The binder covered a largely nonpolar face of L-2,4-diaminobutyric acid acetyltransferase from Rhodospirillales, made up of a β-sheet, its exposed edge and the helices on either side. All structures here were modelled, and every effect on binding was judged from the computed interface, with nothing measured.

Target sequence: MFDLVRDTGSLDVNSPYAYLMMGHWFADSSVVAERDGDIVGFIVGFVPPRQPDTVFVWQVGVAPSEKGRGLGKKMIDALLDLPGPQGRRPRYLEATVTPSNTASEMLFRGTAKRHEASIRISELFPGDWFPVSQGGGDAHEPERLFRIGPLASAS

Starting binder, a 71-residue minibinder: DDLRIRELRLYDPDNPDLAWVKPAPPPSDDPDVLFRFVVATPRGVHLVTALRDGSLRSRRLDAAEEARYLQ

Structure prediction before any mutation:
Amino acid sequence: MFDLVRDTGSLDVNSPYAYLMMGHWFADSSVVAERDGDIVGFIVGFVPPRQPDTVFVWQVGVAPSEKGRGLGKKMIDALLDLPGPQGRRPRYLEATVTPSNTASEMLFRGTAKRHEASIRISELFPGDWFPVSQGGGDAHEPERLFRIGPLASAS
Amino acid sequence: DDLRIRELRLYDPDNPDLAWVKPAPPPSDDPDVLFRFVVATPRGVHLVTALRDGSLRSRRLDAAEEARYLQ
């Protein structure tokens, strides 16, 4: 199961407002999954303004009833079929993944394999950019950027 | 088994096949809740509760609740 939000200390001040704004601005680069009339999954994504051929996955949610059924990969593939601002499917998929989040890492590595795409991993946000409590007990992991692509065009 | 994965859009009454999203009703004070949103699909209108652990719950709205959020 993905960890949608790490530690409450860095996001709690603005979390509800940030999520309201993301839904308001970025619905067009997001999907929901519906099974038998129930909502069972979602992806909130966006297209970076300087990378119009890229979709960035920000949040993934999956209902417990869907655990182990491959919904995450199906939602990502549906997201990649959406046209971007240029009217074309994205050439790149991006996400940030912390080192301990092995489920997300497996999801994105599996996506690269299914699409026969390269994957590049770099540190986007070093761990010391995140606030920590005095005493150091809650050091935040670095956020690594996974950049997957180029994605194959449909023949 | 009827799985449909739908693109989200801002509400468009002229295109009812799209999933429409509206930002959540009043915030929950439940510490496990990350955010909530209402989504309308051709199959119904749902309140979705996203949890901090990456899971979600959904509940279909009745007609009175739909009227409240879709005004």
């Amino acid at each position: 199961m993905f960890d949608l939000v790490r530690d409450t200390g860095s996001l709690d001040v603005n979390s509800p407002y940030a999520y309201l704004m993301m839904g308001h601005w970025f619905a067009d680069s997001s999907v929901v999954a519906e099974r038998d009339g129930d909502i069972v999954g979602f992806i909130v994504g966006f297209v970076p303004p300087r990378q119009p051929d890229t979709v960035f996955v920000w949040q993934v949610g999956v209902a417990p009833s869907e655990k182990g059924r491959g919904l995450g990969k199906k939602m990502i593939d549906a997201l990649l079929d959406l046209p971007g601002p240029q009217g074309r499917r994205p050439r790149y998929l991006e996400a940030t993944v912390t080192p301990s989040n092995t489920a997300s890492e497996m999801l994105f590595r599996g996506t690269a394999k299914r699409h026969e795409a390269s994957i590049r991993i770099s540190e986007l946000f070093p761990g010391d950019w995140f606030p920590v409590s005095q005493g150091g007990g809650d050091a935040h992991e670095p956020e690594r950027l996974f950049r997957i692509g180029p994605l194959a065009s449909a023949s | 088994d009827d799985l449909r994965i739908r693109e989200l859009r801002l509400y468009d009454p002229d295109n009812p096949d799209l999933a429409w999203v509206k930002p959540a009703p009043p915030p929950s004070d439940d510490p496990d809740v990350l955010f909530r949103f209402v989504v309308a699909t051709p199959r119904g209108v749902h309140l979705v509760t996203a949890l901090r652990d990456g899971s979600l719950r959904s509940r279909r709205l009745d007609a009175a609740e739909e009227a409240r959020y879709l005004q």

The binder's first strand paired through its backbone with the target's edge strand at Ser30, Val32 and Glu34. Its later strands lay across the target's Tyr19, Ile39 and Phe42 and reached the segment from Gly61 to Pro64. Each mutant was made in the binder and compared with the best design so far, initially the starting sequence.

The first mutant combined R43Q and L56W. Binder Arg43 had rested against the target's Glu34, while Leu56, on the fifth strand, had covered target Val40 to Phe42 and Gly61 to Ala63. The pair was disfavored by the calculation. Gln43 still touched Glu34, but Trp56 only grazed its surroundings, and binder Phe35 and Phe37 came off target Phe42. The indole may have been too bulky to settle there, although the lost arginine could also have mattered.

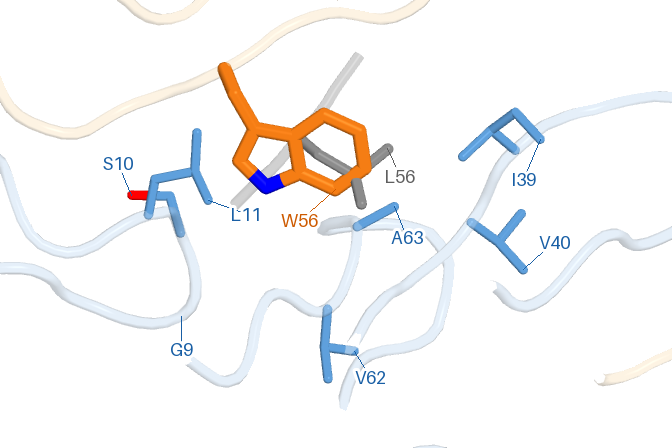
L56W near target Ile39, Val40, Val62 and Ala63, with the old side chain in gray, the new one in orange and target residues in blue. Each close-up shows one of several predicted models, with close polar atoms joined by dashes; the description keeps to bonds found in a majority of the models.

D1T and L8F altered both ends of the pairing segment. Binder Asp1 had formed salt bridges with target Arg35 and Arg69, and Leu8 had lain against Ala27, Ser30, Val31 and Val32, with a backbone hydrogen bond to Ser30. Predicted binding was sharply reduced. Thr1 had no salt bridges, and Phe8 kept the same neighbors but lost the backbone bond. Either the missing charge or a ring prying at the strand pair could have been responsible.

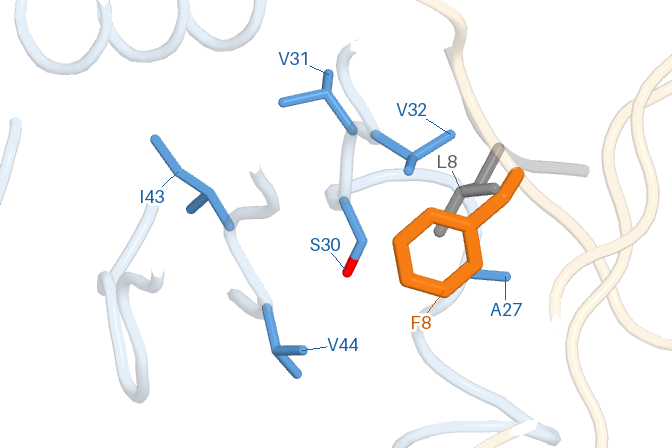
L8F beside target Ala27, Ser30, Val31 and Val32.

Next came P23F with L56F. Pro23, on the binder's second strand, had touched target Leu20, and Leu56 had occupied the patch around target Phe42 and Gly61. This mutant came out ahead in the prediction, and both mutations were kept. Phe23 reached target Gly23 and Val44, while binder Pro25 took over Leu20 and Pro26 met Pro16. Phe56 retained the leucine's contacts. Glycines leave room for a flat ring to approach the backbone, which may have suited both phenylalanines, though their contributions were not separated.

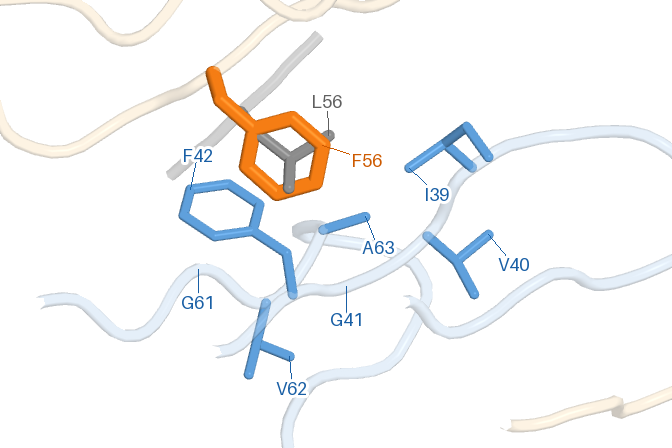
L56F against target Ile39 to Phe42 and Gly61 to Ala63.

R6L replaced a first-strand arginine that had made a salt bridge with target Glu34 and a backbone hydrogen bond with Val32. The calculation favored it, and Leu6 joined the best design so far. The backbone bond remained, the salt bridge disappeared, and no new contact formed. The contacts therefore did not explain the gain, but they suggested that this exposed ion pair had been dispensable.

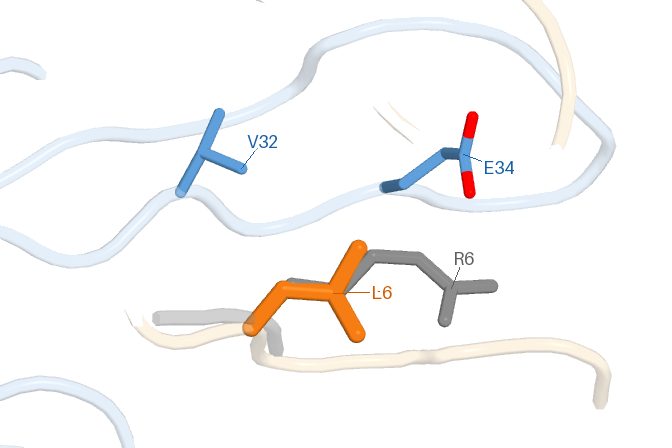
R6L next to target Val32 and Glu34.

L10P was tried together with F56V. In the best design so far, binder Leu10 sat in a loop against target Ala27 and Asp28 and made a backbone hydrogen bond to Asp28, while Phe56 spanned target Ile39 to Phe42 and Gly61 to Ala63. The mutant came out behind in the prediction. Pro10 had no stable contact. Val56 gained a backbone bond with Val62 but no longer reached Ile39, Val40 or Gly41. Lost coverage at either site was a plausible cause.

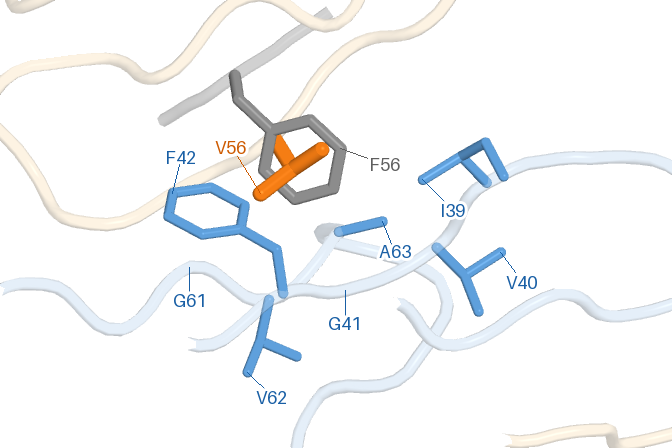
F56V amid target Ile39 to Phe42 and Gly61 to Ala63.

D2W and L10N changed two loop residues. Binder Asp2 had been backbone-bonded to target Asp36, with the two negative charges close together, and Leu10 had lain on Ala27 and Asp28. Predicted binding was reduced. Trp2 removed the like-charge pairing and kept the backbone bond, while Asn10 added a hydrogen bond to the backbone of target His24 but left Ala27. The new polar bond may not have repaid the loss of nonpolar contact, though the tryptophan's effect was unresolved.

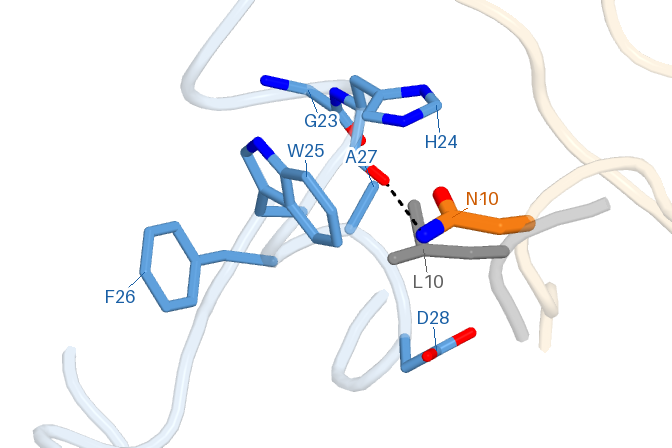
L10N beside the target segment from Gly23 to Asp28.

Another mutant carried L3R and V39M. Binder Leu3 had nestled against target Arg35 and Leu71, and Val39, on the third strand, against Val32 and Ile39. The calculation strongly disfavored it. The binder could not be placed with confidence, so there were no new contacts to interpret. An arginine beside Arg35 could have been repelled, and a methionine could have crowded the space between the sheets, but both explanations were conjecture.

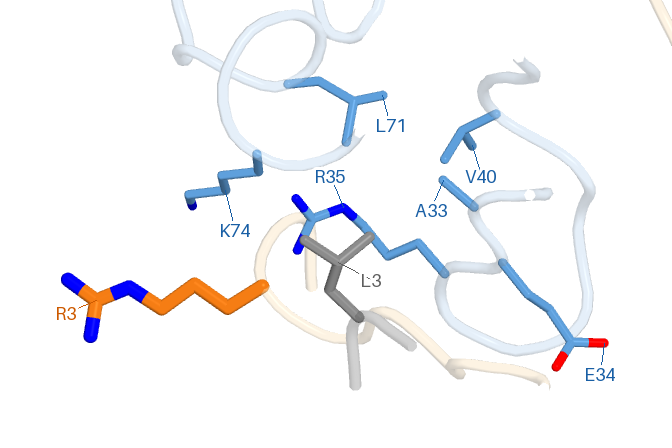
L3R near target Arg35, Leu71 and Lys74, with the mutant laid onto the earlier design's pose.

L10P was then made alone, again replacing the leucine that touched target Ala27 and was backbone-bonded to Asp28. It came out far behind in the prediction. Pro10 touched only Ala27, and binder Phe23 lost a contact it had by then with target Trp58. Proline lacks an amide hydrogen and restricts the backbone, so it probably disturbed the loop's fit against Asp28. The penalty was larger than when F56V accompanied it, a warning against simply adding up effects.

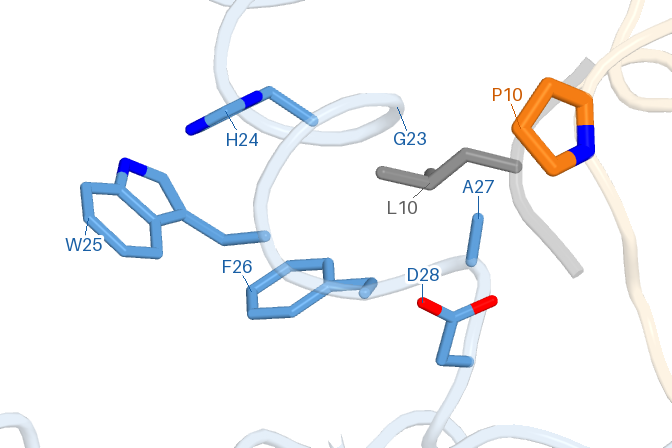
L10P beside target His24, Ala27 and Asp28.

L10T and F23Y each introduced a hydroxyl. Binder Leu10 had covered target Ala27 and Asp28, and Phe23 had lain among Gly23, Val44 and Trp58. Predicted binding was greatly reduced. Thr10 only brushed the target, and Tyr23 shifted toward Tyr19 and Leu20, away from Val44 and Trp58, while binder Pro25 lost Leu20. The nonpolar recess may have had no place for a hydroxyl, although the shorter residue at position 10 could have shared the blame.

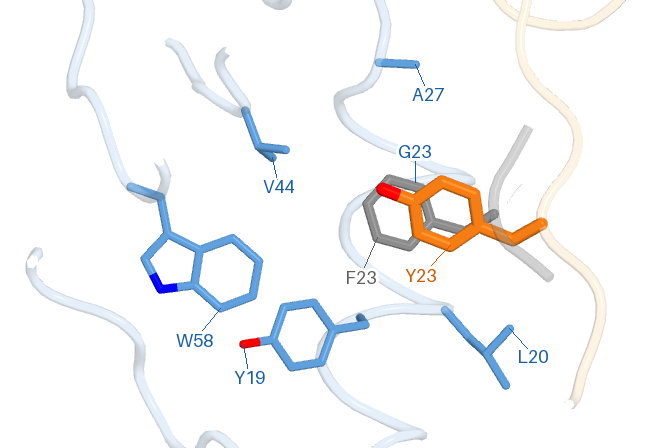
F23Y among target Tyr19, Leu20, Gly23, Val44 and Trp58.

L8A trimmed the first-strand leucine that lay on target Ser30, Val31 and Val32. This mutation was heavily disfavored by the calculation. Ala8 preserved the backbone bond and the contact with Ser30 but reached neither valine, and binder Ile5 lost target Ala33. Backbone pairing alone thus seemed insufficient here, and the leucine's nonpolar bulk probably helped seat the strand.

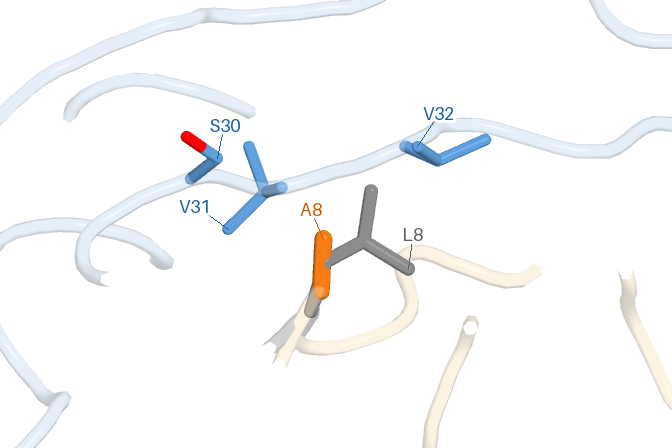
L8A beside target Ser30, Val31 and Val32.

R4F and L6Q lay on the same face of the first strand. Binder Arg4 and Leu6 had engaged the target through backbone hydrogen bonds, to Glu34 and Val32 respectively. The pair fell well behind in the prediction. Both bonds survived, but binder Glu7 came near the like-charged target Asp28, Leu10 moved from Ala27 and Asp28 to His24, and Phe23 lost Val44. The effect may have been indirect, through a shift in how the binder sat, and could not be assigned to either mutation.

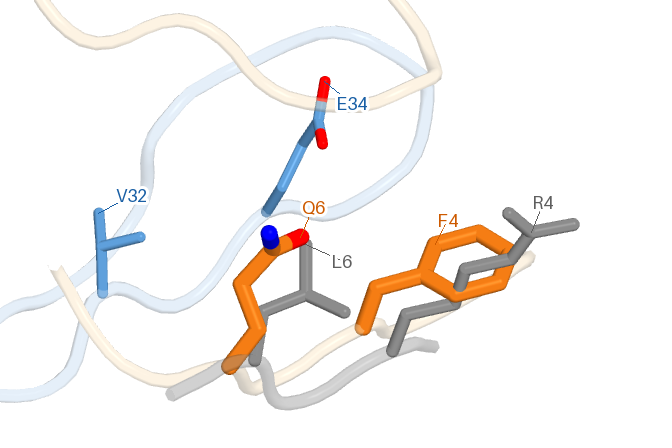
L6Q and R4F opposite target Val32 and Glu34.

V21L was paired with H46R. Val21, on the binder's second strand, had only skimmed target Ala27. His46, on the fourth, had touched Ile39 and hydrogen-bonded to the backbone of Gly37. Predicted binding was improved, and both mutations were carried forward. Arg46 kept the histidine's interactions and added a salt bridge with target Glu34, whereas Leu21 remained marginal, near Ala27 and Ser30. The longer, charged side chain offered the more visible explanation, but neither mutation was tested alone.

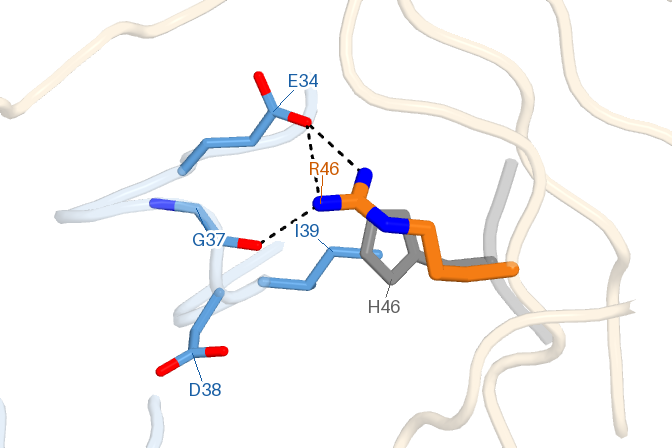
H46R with target Glu34, Gly37, Asp38 and Ile39.

D1Y and F37Y followed. Binder Asp1 had held a salt bridge with target Arg35, and Phe37, on the third strand, had pressed against Phe42 and Val44. The mutant came out far behind in the prediction, and the model found no reliable placement for it. Removing the terminal charge or pushing a hydroxyl into a nonpolar contact might each have been costly, but there was no dependable structure to distinguish them.

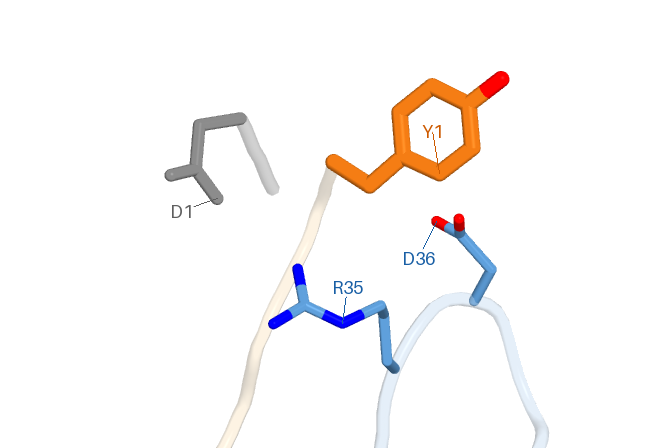
D1Y near target Arg35 and Asp36.

L6M exchanged one nonpolar side chain for another where the binder's leucine had contributed only a backbone bond to target Val32. The calculation disfavored it by a wide margin. Met6 added side-chain contacts with Val32 and Glu34, yet binder Phe23 lost Val44 and Trp58, and Leu10 lost Asp28. As with the mutant containing Gln6, a change on this strand seemed to unseat residues elsewhere, and extra local contact did not compensate.

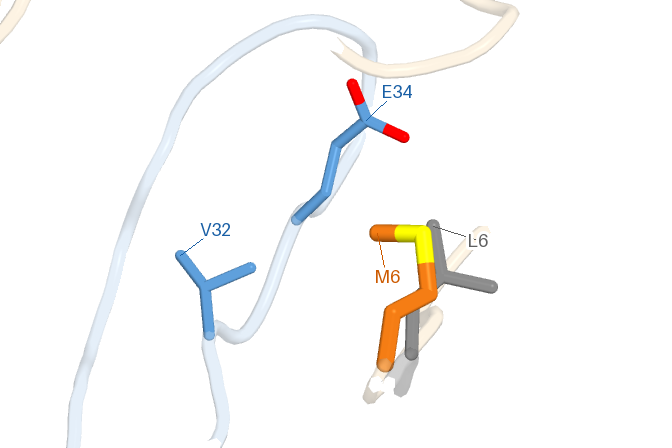
L6M next to target Val32 and Glu34.

F23V removed the binder's ring from among target Gly23, Val44 and Trp58. Predicted binding was much reduced. Val23 touched only Leu20, as the original proline had, and binder Pro25 lost that residue while Leu10 slipped off Ala27 and Asp28. Valine was presumably too short to reach into the recess. This single mutation supported a role for Phe23 in its own right.

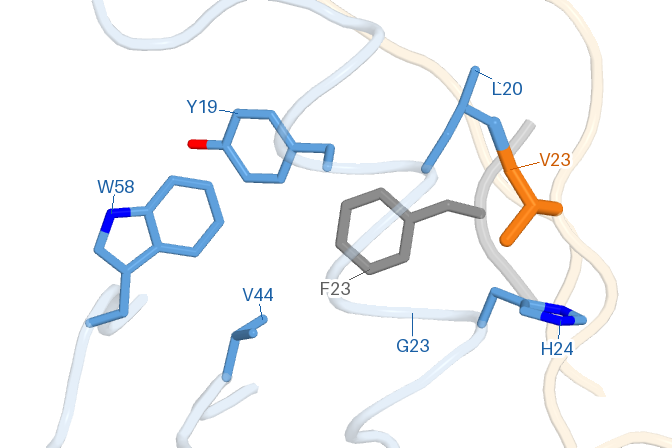
F23V among target Leu20, Gly23, Val44 and Trp58.

T41L replaced a binder loop threonine that had touched and hydrogen-bonded to target Glu34. The mutant was disfavored by the calculation. Leu41 lay against Ile39 instead, and binder Arg43 also lost Glu34. A hydroxyl can donate a hydrogen bond to a carboxylate and leucine's side chain cannot, so the new nonpolar contact was probably a poor trade.

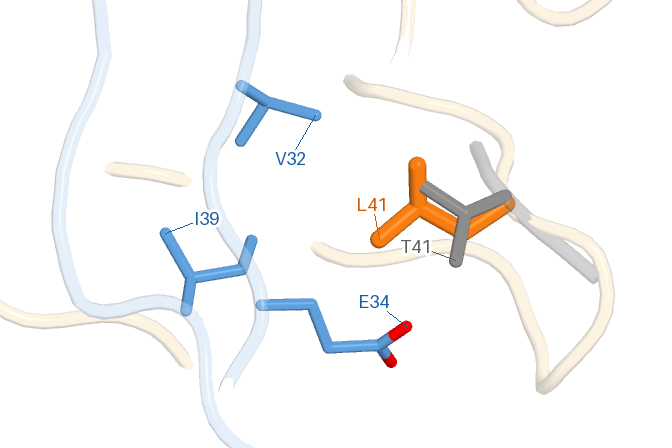
T41L near target Val32, Glu34 and Ile39.

R46S and F56T shortened two side chains. Binder Arg46 had engaged target Glu34, Gly37 and Ile39, and Phe56 had covered Ile39 to Phe42 and Gly61 to Ala63. The combination came out behind in the prediction. Ser46 lost the salt bridge and hydrogen bond and scarcely reached Ile39. Thr56 touched Phe42 and Gly61 and, like Val56 earlier, gained a backbone bond with Val62. That bond apparently could not offset the combined losses.

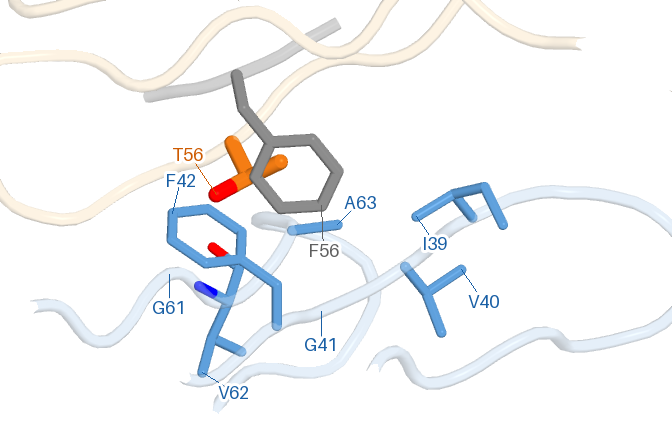
F56T amid target Ile39 to Phe42 and Gly61 to Ala63.

The best design overall carried R6L, V21L, P23F, H46R and L56F. It came out far ahead of the start in the prediction, and its interface was modelled with confidence.

Final binder: DDLRILELRLYDPDNPDLAWLKFAPPPSDDPDVLFRFVVATPRGVRLVTALRDGSFRSRRLDAAEEARYLQ

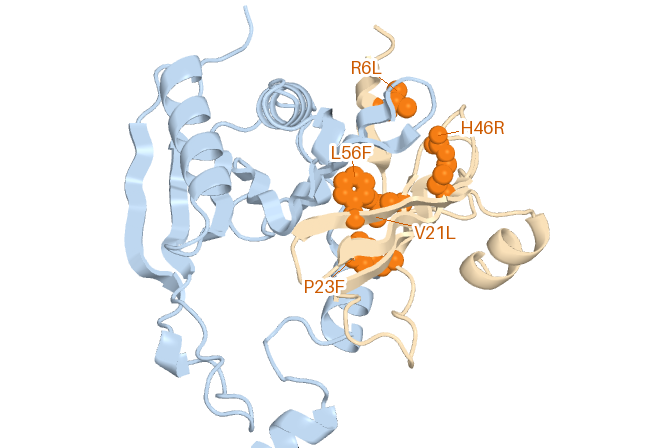
The final complex, with the target in pale blue, the binder in pale orange and the side chains that differ from the start as orange spheres.

On this target, the predictions favored a binder strand paired with Ser30, Val32 and Glu34 and backed by nonpolar side chains. Binder Leu3 and Ile5 lay against the helix bearing target Leu71 and Met75, and Leu8 covered Val31 and Val32. Leucine was also the preferred residue at position 6, for reasons the contacts left unclear, and at position 10, beside target Ala27 and Asp28.

Across the sheet, the calculation favored phenylalanine at binder position 23, reaching target Gly23, Val44 and Trp58. It also favored designs with phenylalanine at 56, over target Gly41 and Gly61, and at 37, on Phe42 and Val44, although those positions were only changed alongside others. The favored polar contacts were at the rim: binder Thr41 and Arg46 at target Glu34, and Asp1 at Arg35, with only the threonine tested alone.

The clearest things to avoid, according to the predictions, were small side chains at binder positions 8 and 23, proline at 10, methionine at 6 and leucine at 41. Mutants with tryptophan or a small residue at 56, tyrosine at 23 or 37, or arginine at 3 were also disfavored, though each carried a second mutation.